Biochemist: The target is an archaeal SUF system NifU family Fe-S cluster assembly protein: MNQETHPSLVNPLILKNQIGEDLSETEEIYKENIIDHYKHPHNKGEIEHTTSHRELNTSCGDELTIYLNINNNIIENISFTGHGCAISQASVSMLTDKLKGMSVEQAQQISQEDILNLLGIPISYVRMKCALLSLKTVQGALC

The starting nanobody, numbered sequentially, is: DVQLVESGGGLVQPGGSLRLSCAASESIFGPFVMAWYRQGPGEQRELVAVILSPRLFRYADSVKGRFTISRDNAKNMVYLLMSNLRPEDTAVYYCNRLGGEPWGQGTQVTVSS

Modelled complex:
Amino acid sequence: MNQETHPSLVNPLILKNQIGEDLSETEEIYKENIIDHYKHPHNKGEIEHTTSHRELNTSCGDELTIYLNINNNIIENISFTGHGCAISQASVSMLTDKLKGMSVEQAQQISQEDILNLLGIPISYVRMKCALLSLKTVQGALC
Amino acid sequence: DVQLVESGGGLVQPGGSLRLSCAASESIFGPFVMAWYRQGPGEQRELVAVILSPRLFRYADSVKGRFTISRDNAKNMVYLLMSNLRPEDTAVYYCNRLGGEPWGQGTQVTVSS
Repeated sequence: MNQETHPSLVNPLILKNQIGEDLSETEEIYKENIIDHYKHPHNKGEIEHTTSHRELNTSCGDELTIYLNINNNIIENISFTGHGCAISQASVSMLTDKLKGMSVEQAQQISQEDILNLLGIPISYVRMKCALLSLKTVQGALC
Repeated sequence: DVQLVESGGGLVQPGGSLRLSCAASESIFGPFVMAWYRQGPGEQRELVAVILSPRLFRYADSVKGRFTISRDNAKNMVYLLMSNLRPEDTAVYYCNRLGGEPWGQGTQVTVSS
């Protein structure tokens, strides 16, 4: 599958990859997965919930709210609302899939590395707050 | 850690079919890109098929049109339907998340007349 570049306010005139680095075949497939989760998010929308929590990434304006329906220490349902870049939106779409059905105790043990493994591509230091906004928001909701 | 158990391998004649199954010890397949790999004698493990979503698949050129990957997240299962098997498909087949470790034991597929 060929990688297409899309011009933006940054100057990427010759670049074939919006991330700015050549990706391995595995990483190219994970990039496709990120785009799919961005365009077709899982678990997006408000649900009936026992708790919710909102986080804002003030650096770029990304915003997430997580809604949890917890019963007997199990996350029976989870959803999100908000907006942001493809990385933050895909991250929360994937994380909500991972958390559905999980105990609160297990969910509290999810690490930054787990989020990066879901994304499957290298995340630059500049993009790290975008990638981890999902985790920060879930952690806030589980307090 | 998650344990992966591959099954469904065996000895088949050229042109035959097999359905491989992959079960995980935990319900983890939903958020991950899942893949089948194979390793022939003296060879490195190679990617065979990838499933990203119900509508997005990728296959190695050597198996296109003959192999079908699918998943059932409710059953926590991933499958590889292999048709029109050839001797060069002989390998140990493994499932995993794309780029993941550790590996299961795999399931041996032997295509021989």

Structural biologist: Nothing here is measured in a lab; the structures and each edit's effect are computed predictions.

Biochemist: What does Leu52→Arg in the binder's CDR2 do?

Structural biologist: It is strongly disfavored by the calculation. Leu52 rests against the target's Ile29, Glu32 and Asn33, whereas with arginine the binder cannot be placed reliably. A long, charged side chain probably fits poorly against this helix, despite the nearby glutamate.

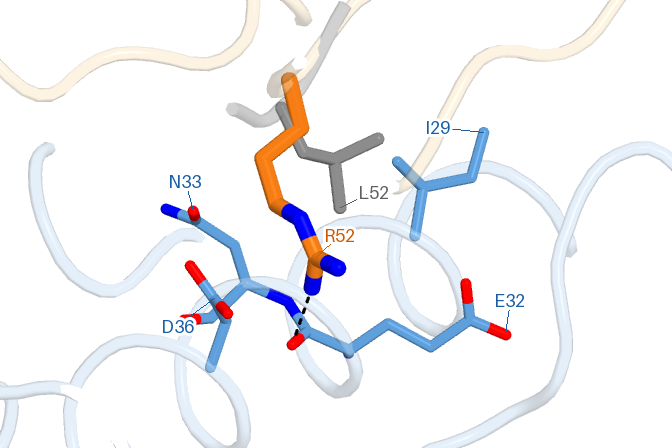
Leu52→Arg, with the old side chain gray, the new one orange, and target Ile29, Glu32, Asn33 and Asp36 blue. Here and below, any dashes link polar atoms that lie close in one sampled model; the text goes by what most predictions agree on, which may be fewer bonds.

Biochemist: And Arg97→Lys in CDR3?

Structural biologist: Predicted binding is about unchanged. Arginine only grazes target Asn117, and lysine finds no lasting partner. The binder shifts and its Arg55 loses target Asp36 and His40, suggesting those contacts are dispensable. The starting design remains the parent.

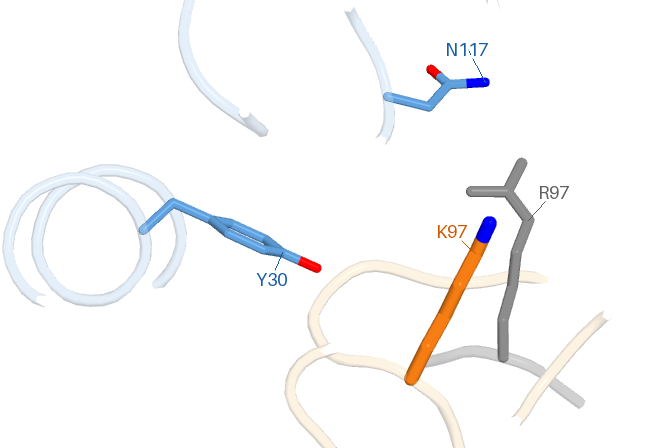
Arg97→Lys with target Tyr30 and Asn117.

Biochemist: How does Leu52→Phe fare?

Structural biologist: It is predicted to diminish binding. The ring meets the same target residues as leucine, Ile29, Glu32 and Asn33, so its bulk or flat shape may be the difficulty.

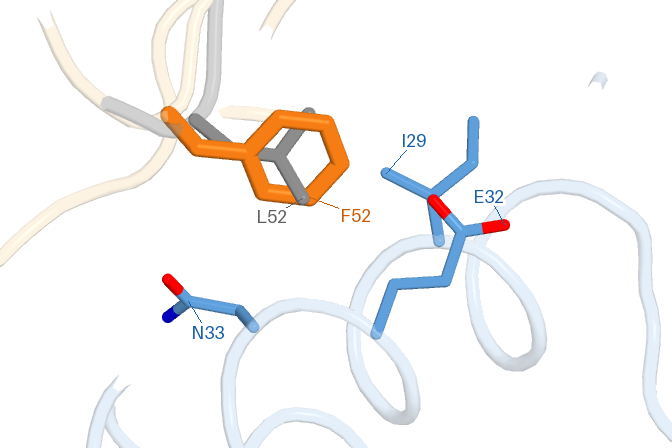
Leu52→Phe beside target Ile29, Glu32 and Asn33.

Biochemist: What about Arg58→Val in CDR2?

Structural biologist: The calculation has no real preference, so the parent stays. Valine gives up a salt bridge to target Glu32, keeps touching Ile29 and reaches Gln3 as the binder shifts. Either the bridge adds little or the new contact compensates.

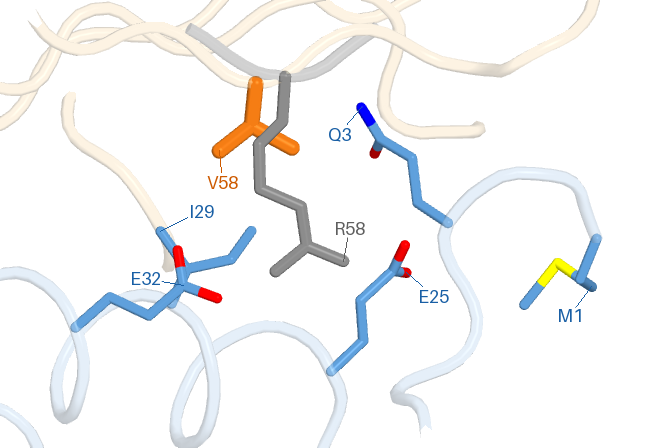
Arg58→Val with target Gln3, Glu25, Ile29 and Glu32.

Biochemist: The next candidate combines Pro31→Val, Leu52→Ile and Leu98→Val, one in each CDR. What happens?

Structural biologist: The combination is predicted to boost binding and becomes the parent. Each position keeps its target partners: Val31 lies against Lys98 and Leu118, Ile52 against Ile29, Glu32 and Asn33, and Val98 against Thr26, Ile29 and Tyr30, retaining a backbone hydrogen bond to Tyr30. Binder Ser53 gains a hydrogen bond to target Asp36. All three new side chains branch next to the backbone and may fit more snugly, but this candidate alone cannot apportion credit.

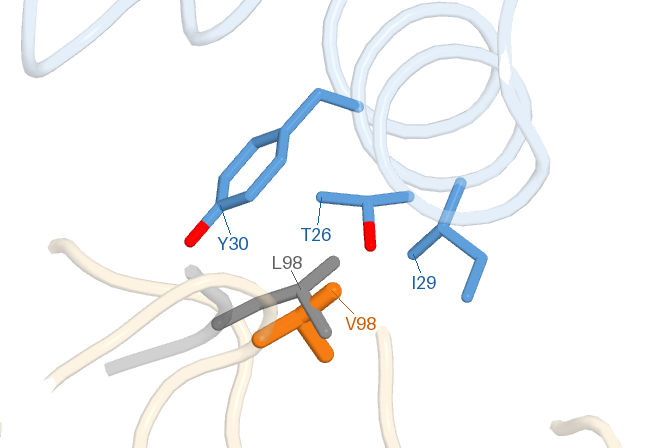
Leu98→Val with target Thr26, Ile29 and Tyr30.

Biochemist: What comes of Phe32→Tyr in CDR1?

Structural biologist: Binding is expected to stay much the same, and phenylalanine remains. Either ring leans on target Leu118, and the added hydroxyl gains no evident partner.

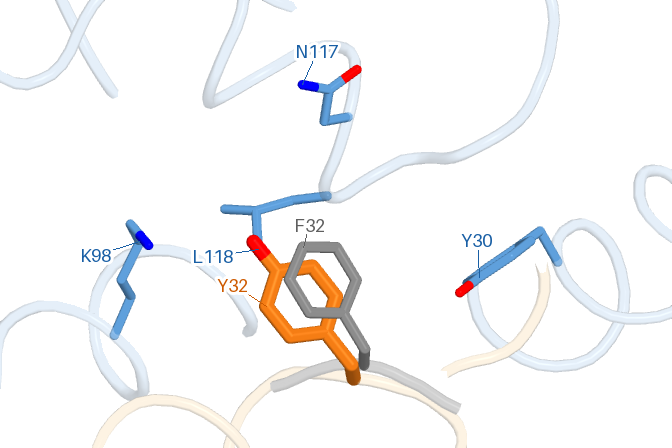
Phe32→Tyr with target Tyr30, Lys98, Asn117 and Leu118.

Biochemist: And Ile52→Leu, restoring the original residue?

Structural biologist: The calculation disfavors it. Leucine still meets target Glu32 and Asn33 but loses Ile29, and the bond from binder Ser53 to target Asp36 disappears. This isolates a contribution from Ile52, whose branching seems better placed to reach the hydrophobic Ile29 in this parent.

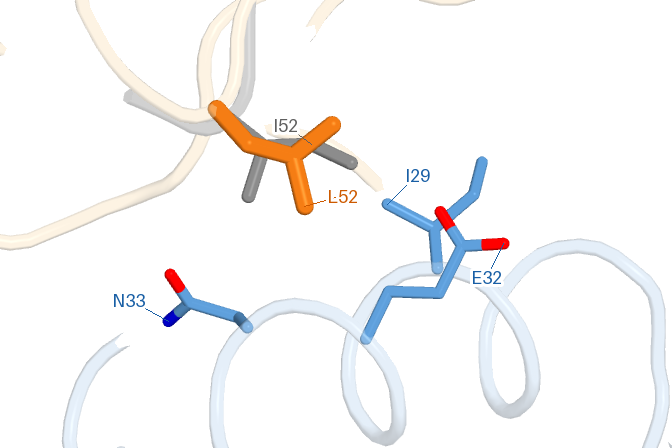
Ile52→Leu beside target Ile29, Glu32 and Asn33.

Biochemist: What does Val33→Tyr do in CDR1?

Structural biologist: It is predicted to diminish binding sharply. Valine nestles against target Ile29, Tyr30 and Asn33; with tyrosine, no dependable arrangement of the complex emerges. There is probably too little room for an aromatic ring.

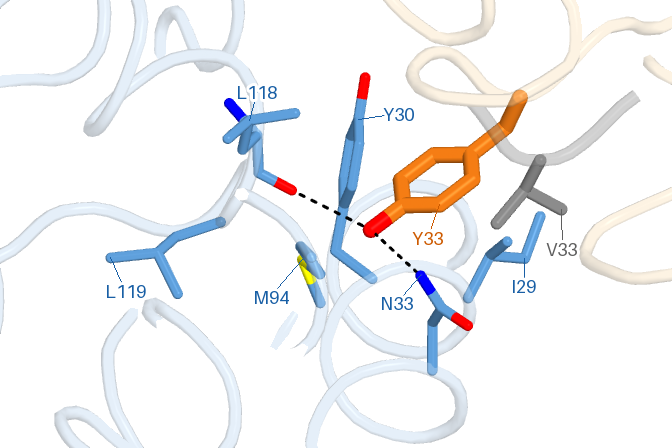
Val33→Tyr with target Ile29, Tyr30, Asn33, Met94, Leu118 and Leu119.

Biochemist: How about Leu56→His in CDR2?

Structural biologist: It comes out about even in the calculation and is not kept. Leucine skims target Glu32 and Asp36, while histidine rests on Glu32 and hydrogen-bonds to it. Meanwhile binder Arg55 loses its salt bridge to Asp36 and its contact with target His40, so gain and loss may cancel.

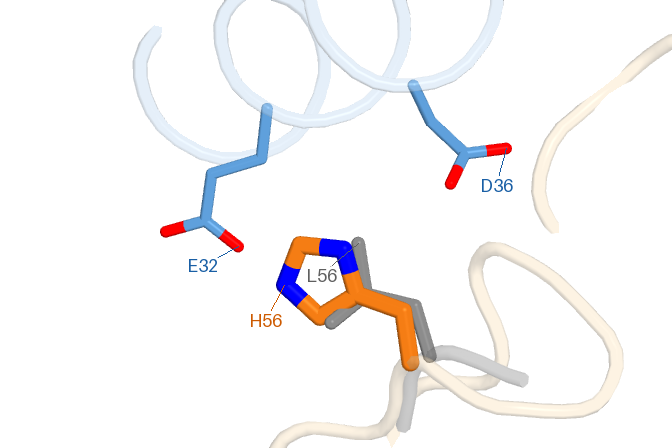
Leu56→His with target Glu32 and Asp36.

Biochemist: And Val33→Pro?

Structural biologist: This candidate is favored by the calculation and becomes the parent. Proline keeps valine's contacts with target Ile29, Tyr30 and Asn33, and binder Phe32 now also reaches Tyr30. Proline's compact ring restricts the backbone, which may hold CDR1 in a shape that brings the two aromatics together.

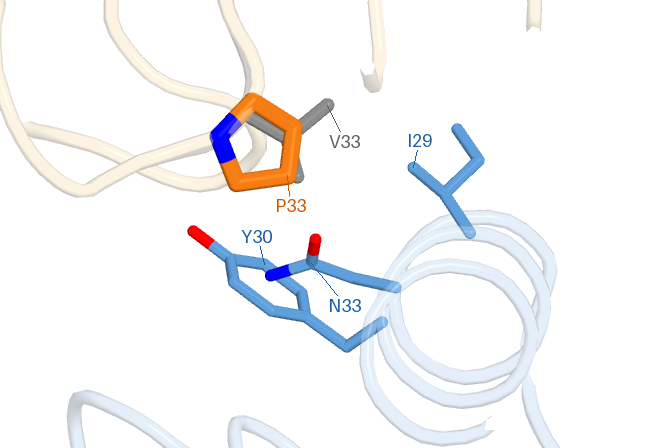
Val33→Pro beside target Ile29, Tyr30 and Asn33.

Biochemist: What follows from Val31→Ile?

Structural biologist: Little change in binding is predicted, so valine stays. In this parent it touches target Asp97, Lys98 and Leu118, while isoleucine touches only Lys98. The other two contacts apparently matter little.

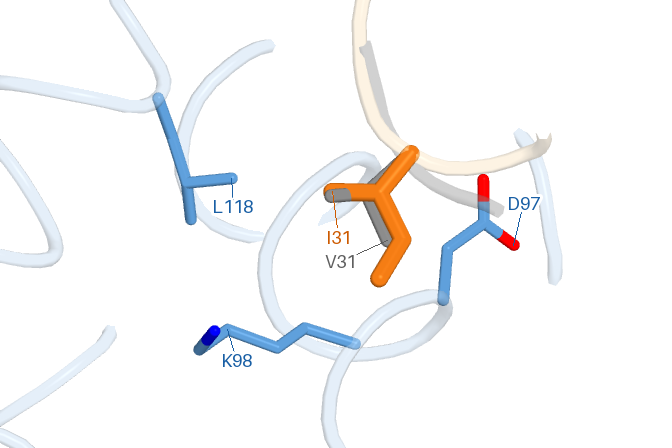
Val31→Ile with target Asp97, Lys98 and Leu118.

Biochemist: What about Pro33→Gln?

Structural biologist: The calculation disfavors it heavily. Glutamine retains target Tyr30 but loses Ile29 and Asn33. The binder moves, separating its Val31 from target Asp97 and Leu118, and its Phe32 from Tyr30. A longer, flexible, polar side chain likely suits this close, largely hydrophobic spot poorly.

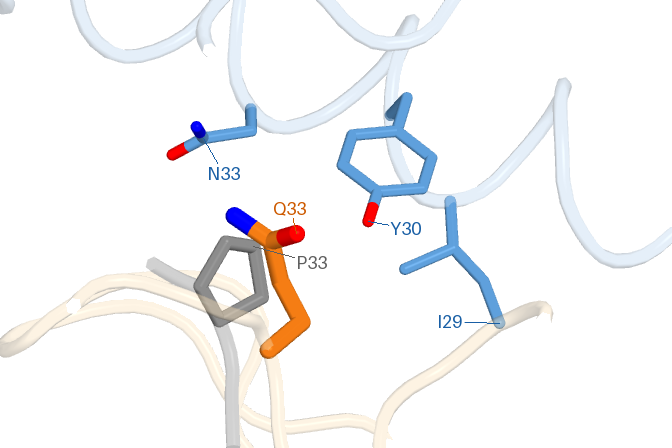
Pro33→Gln beside target Ile29, Tyr30 and Asn33.

Biochemist: How does Phe29→Val in the binder's CDR1 fare?

Structural biologist: It is predicted to boost binding and is carried forward. Neither residue makes lasting contact with the target, and binder Val31 actually loses target Asp97 and Leu118. The contacts don't explain the gain, though an indirect effect on loop shape is possible.

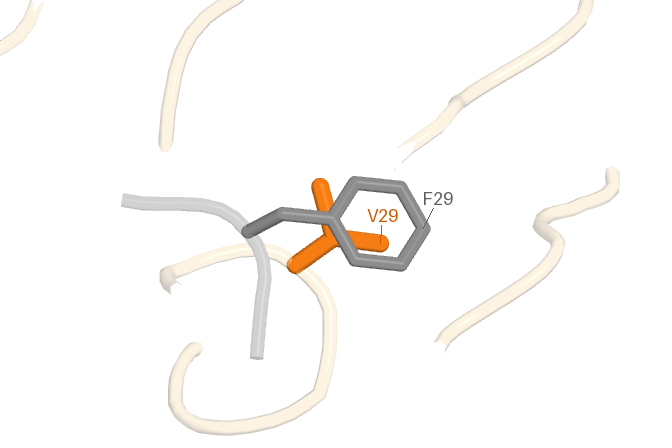
Phe29→Val, with no target residue near enough to draw.

Biochemist: And Arg97→Asn?

Structural biologist: Predicted binding holds roughly level, and the parent stands. Arginine brushes target Tyr30 and Asn117, asparagine only Tyr30. This peripheral position seems not to need a positive charge.

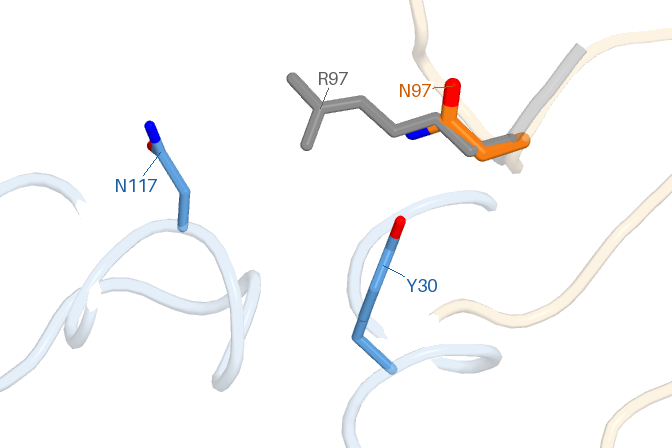
Arg97→Asn with target Tyr30 and Asn117.

Biochemist: What does Tyr59→Phe do in CDR2?

Structural biologist: It is neither favored nor disfavored by the calculation, so tyrosine stays. Neither ring engages the target steadily. Binder Ser53 loses its hydrogen bond to target Asp36, which suggests that bond alone does not account for Ile52's advantage.

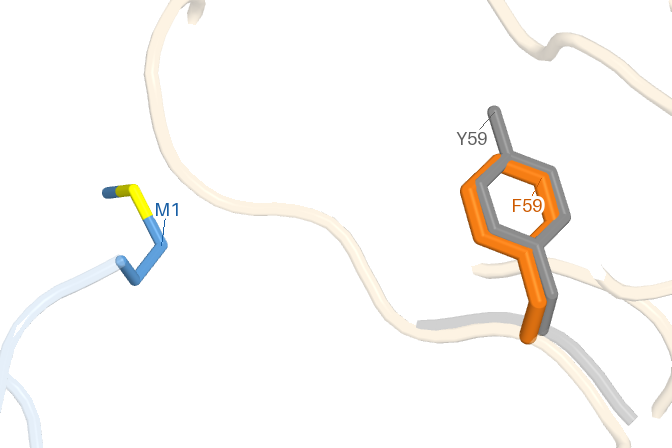
Tyr59→Phe with target Met1.

Biochemist: Which design is best overall?

Structural biologist: The one carrying Phe29→Val, Pro31→Val, Val33→Pro, Leu52→Ile and Leu98→Val, which the calculation strongly favors over the start, with a confidently modelled interface: DVQLVESGGGLVQPGGSLRLSCAASESIVGVFPMAWYRQGPGEQRELVAVIISPRLFRYADSVKGRFTISRDNAKNMVYLLMSNLRPEDTAVYYCNRVGGEPWGQGTQVTVSS

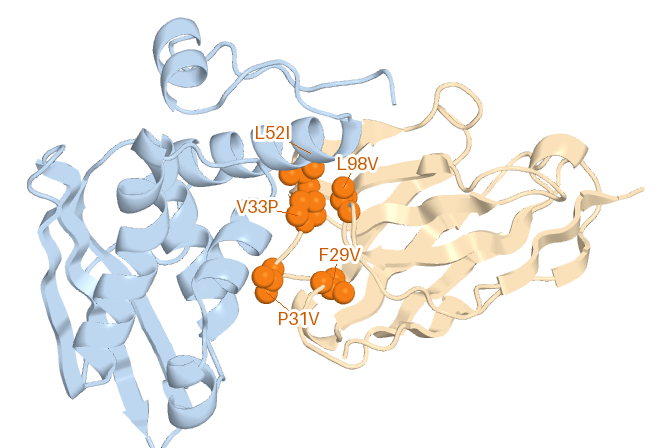
The whole final complex, with the target pale blue, the binder pale orange and side chains that differ from the start as orange spheres.

Biochemist: So what does this target want from a binder?

Structural biologist: The predictions favor compact, nonpolar side chains against the target helix bearing Thr26, Ile29, Tyr30, Glu32 and Asn33. The clearest preferences are at binder positions 33 and 52, for proline and isoleucine respectively. Binder Phe32, Val50 and Val98 extend that surface, with Val98 adding a backbone hydrogen bond, although the valines at 31 and 98 are never separately shown to help. Away from the contact surface, valine is favored over phenylalanine at binder position 29.

The surrounding polar contacts look more negotiable: the salt bridges from binder Arg55 and Arg58 and the hydrogen bond from Ser53 each vanish in some candidate at no clear predicted cost. What the predictions disfavor is bulk or long polar side chains at the center, namely tyrosine or glutamine at 33, and arginine or phenylalanine at 52.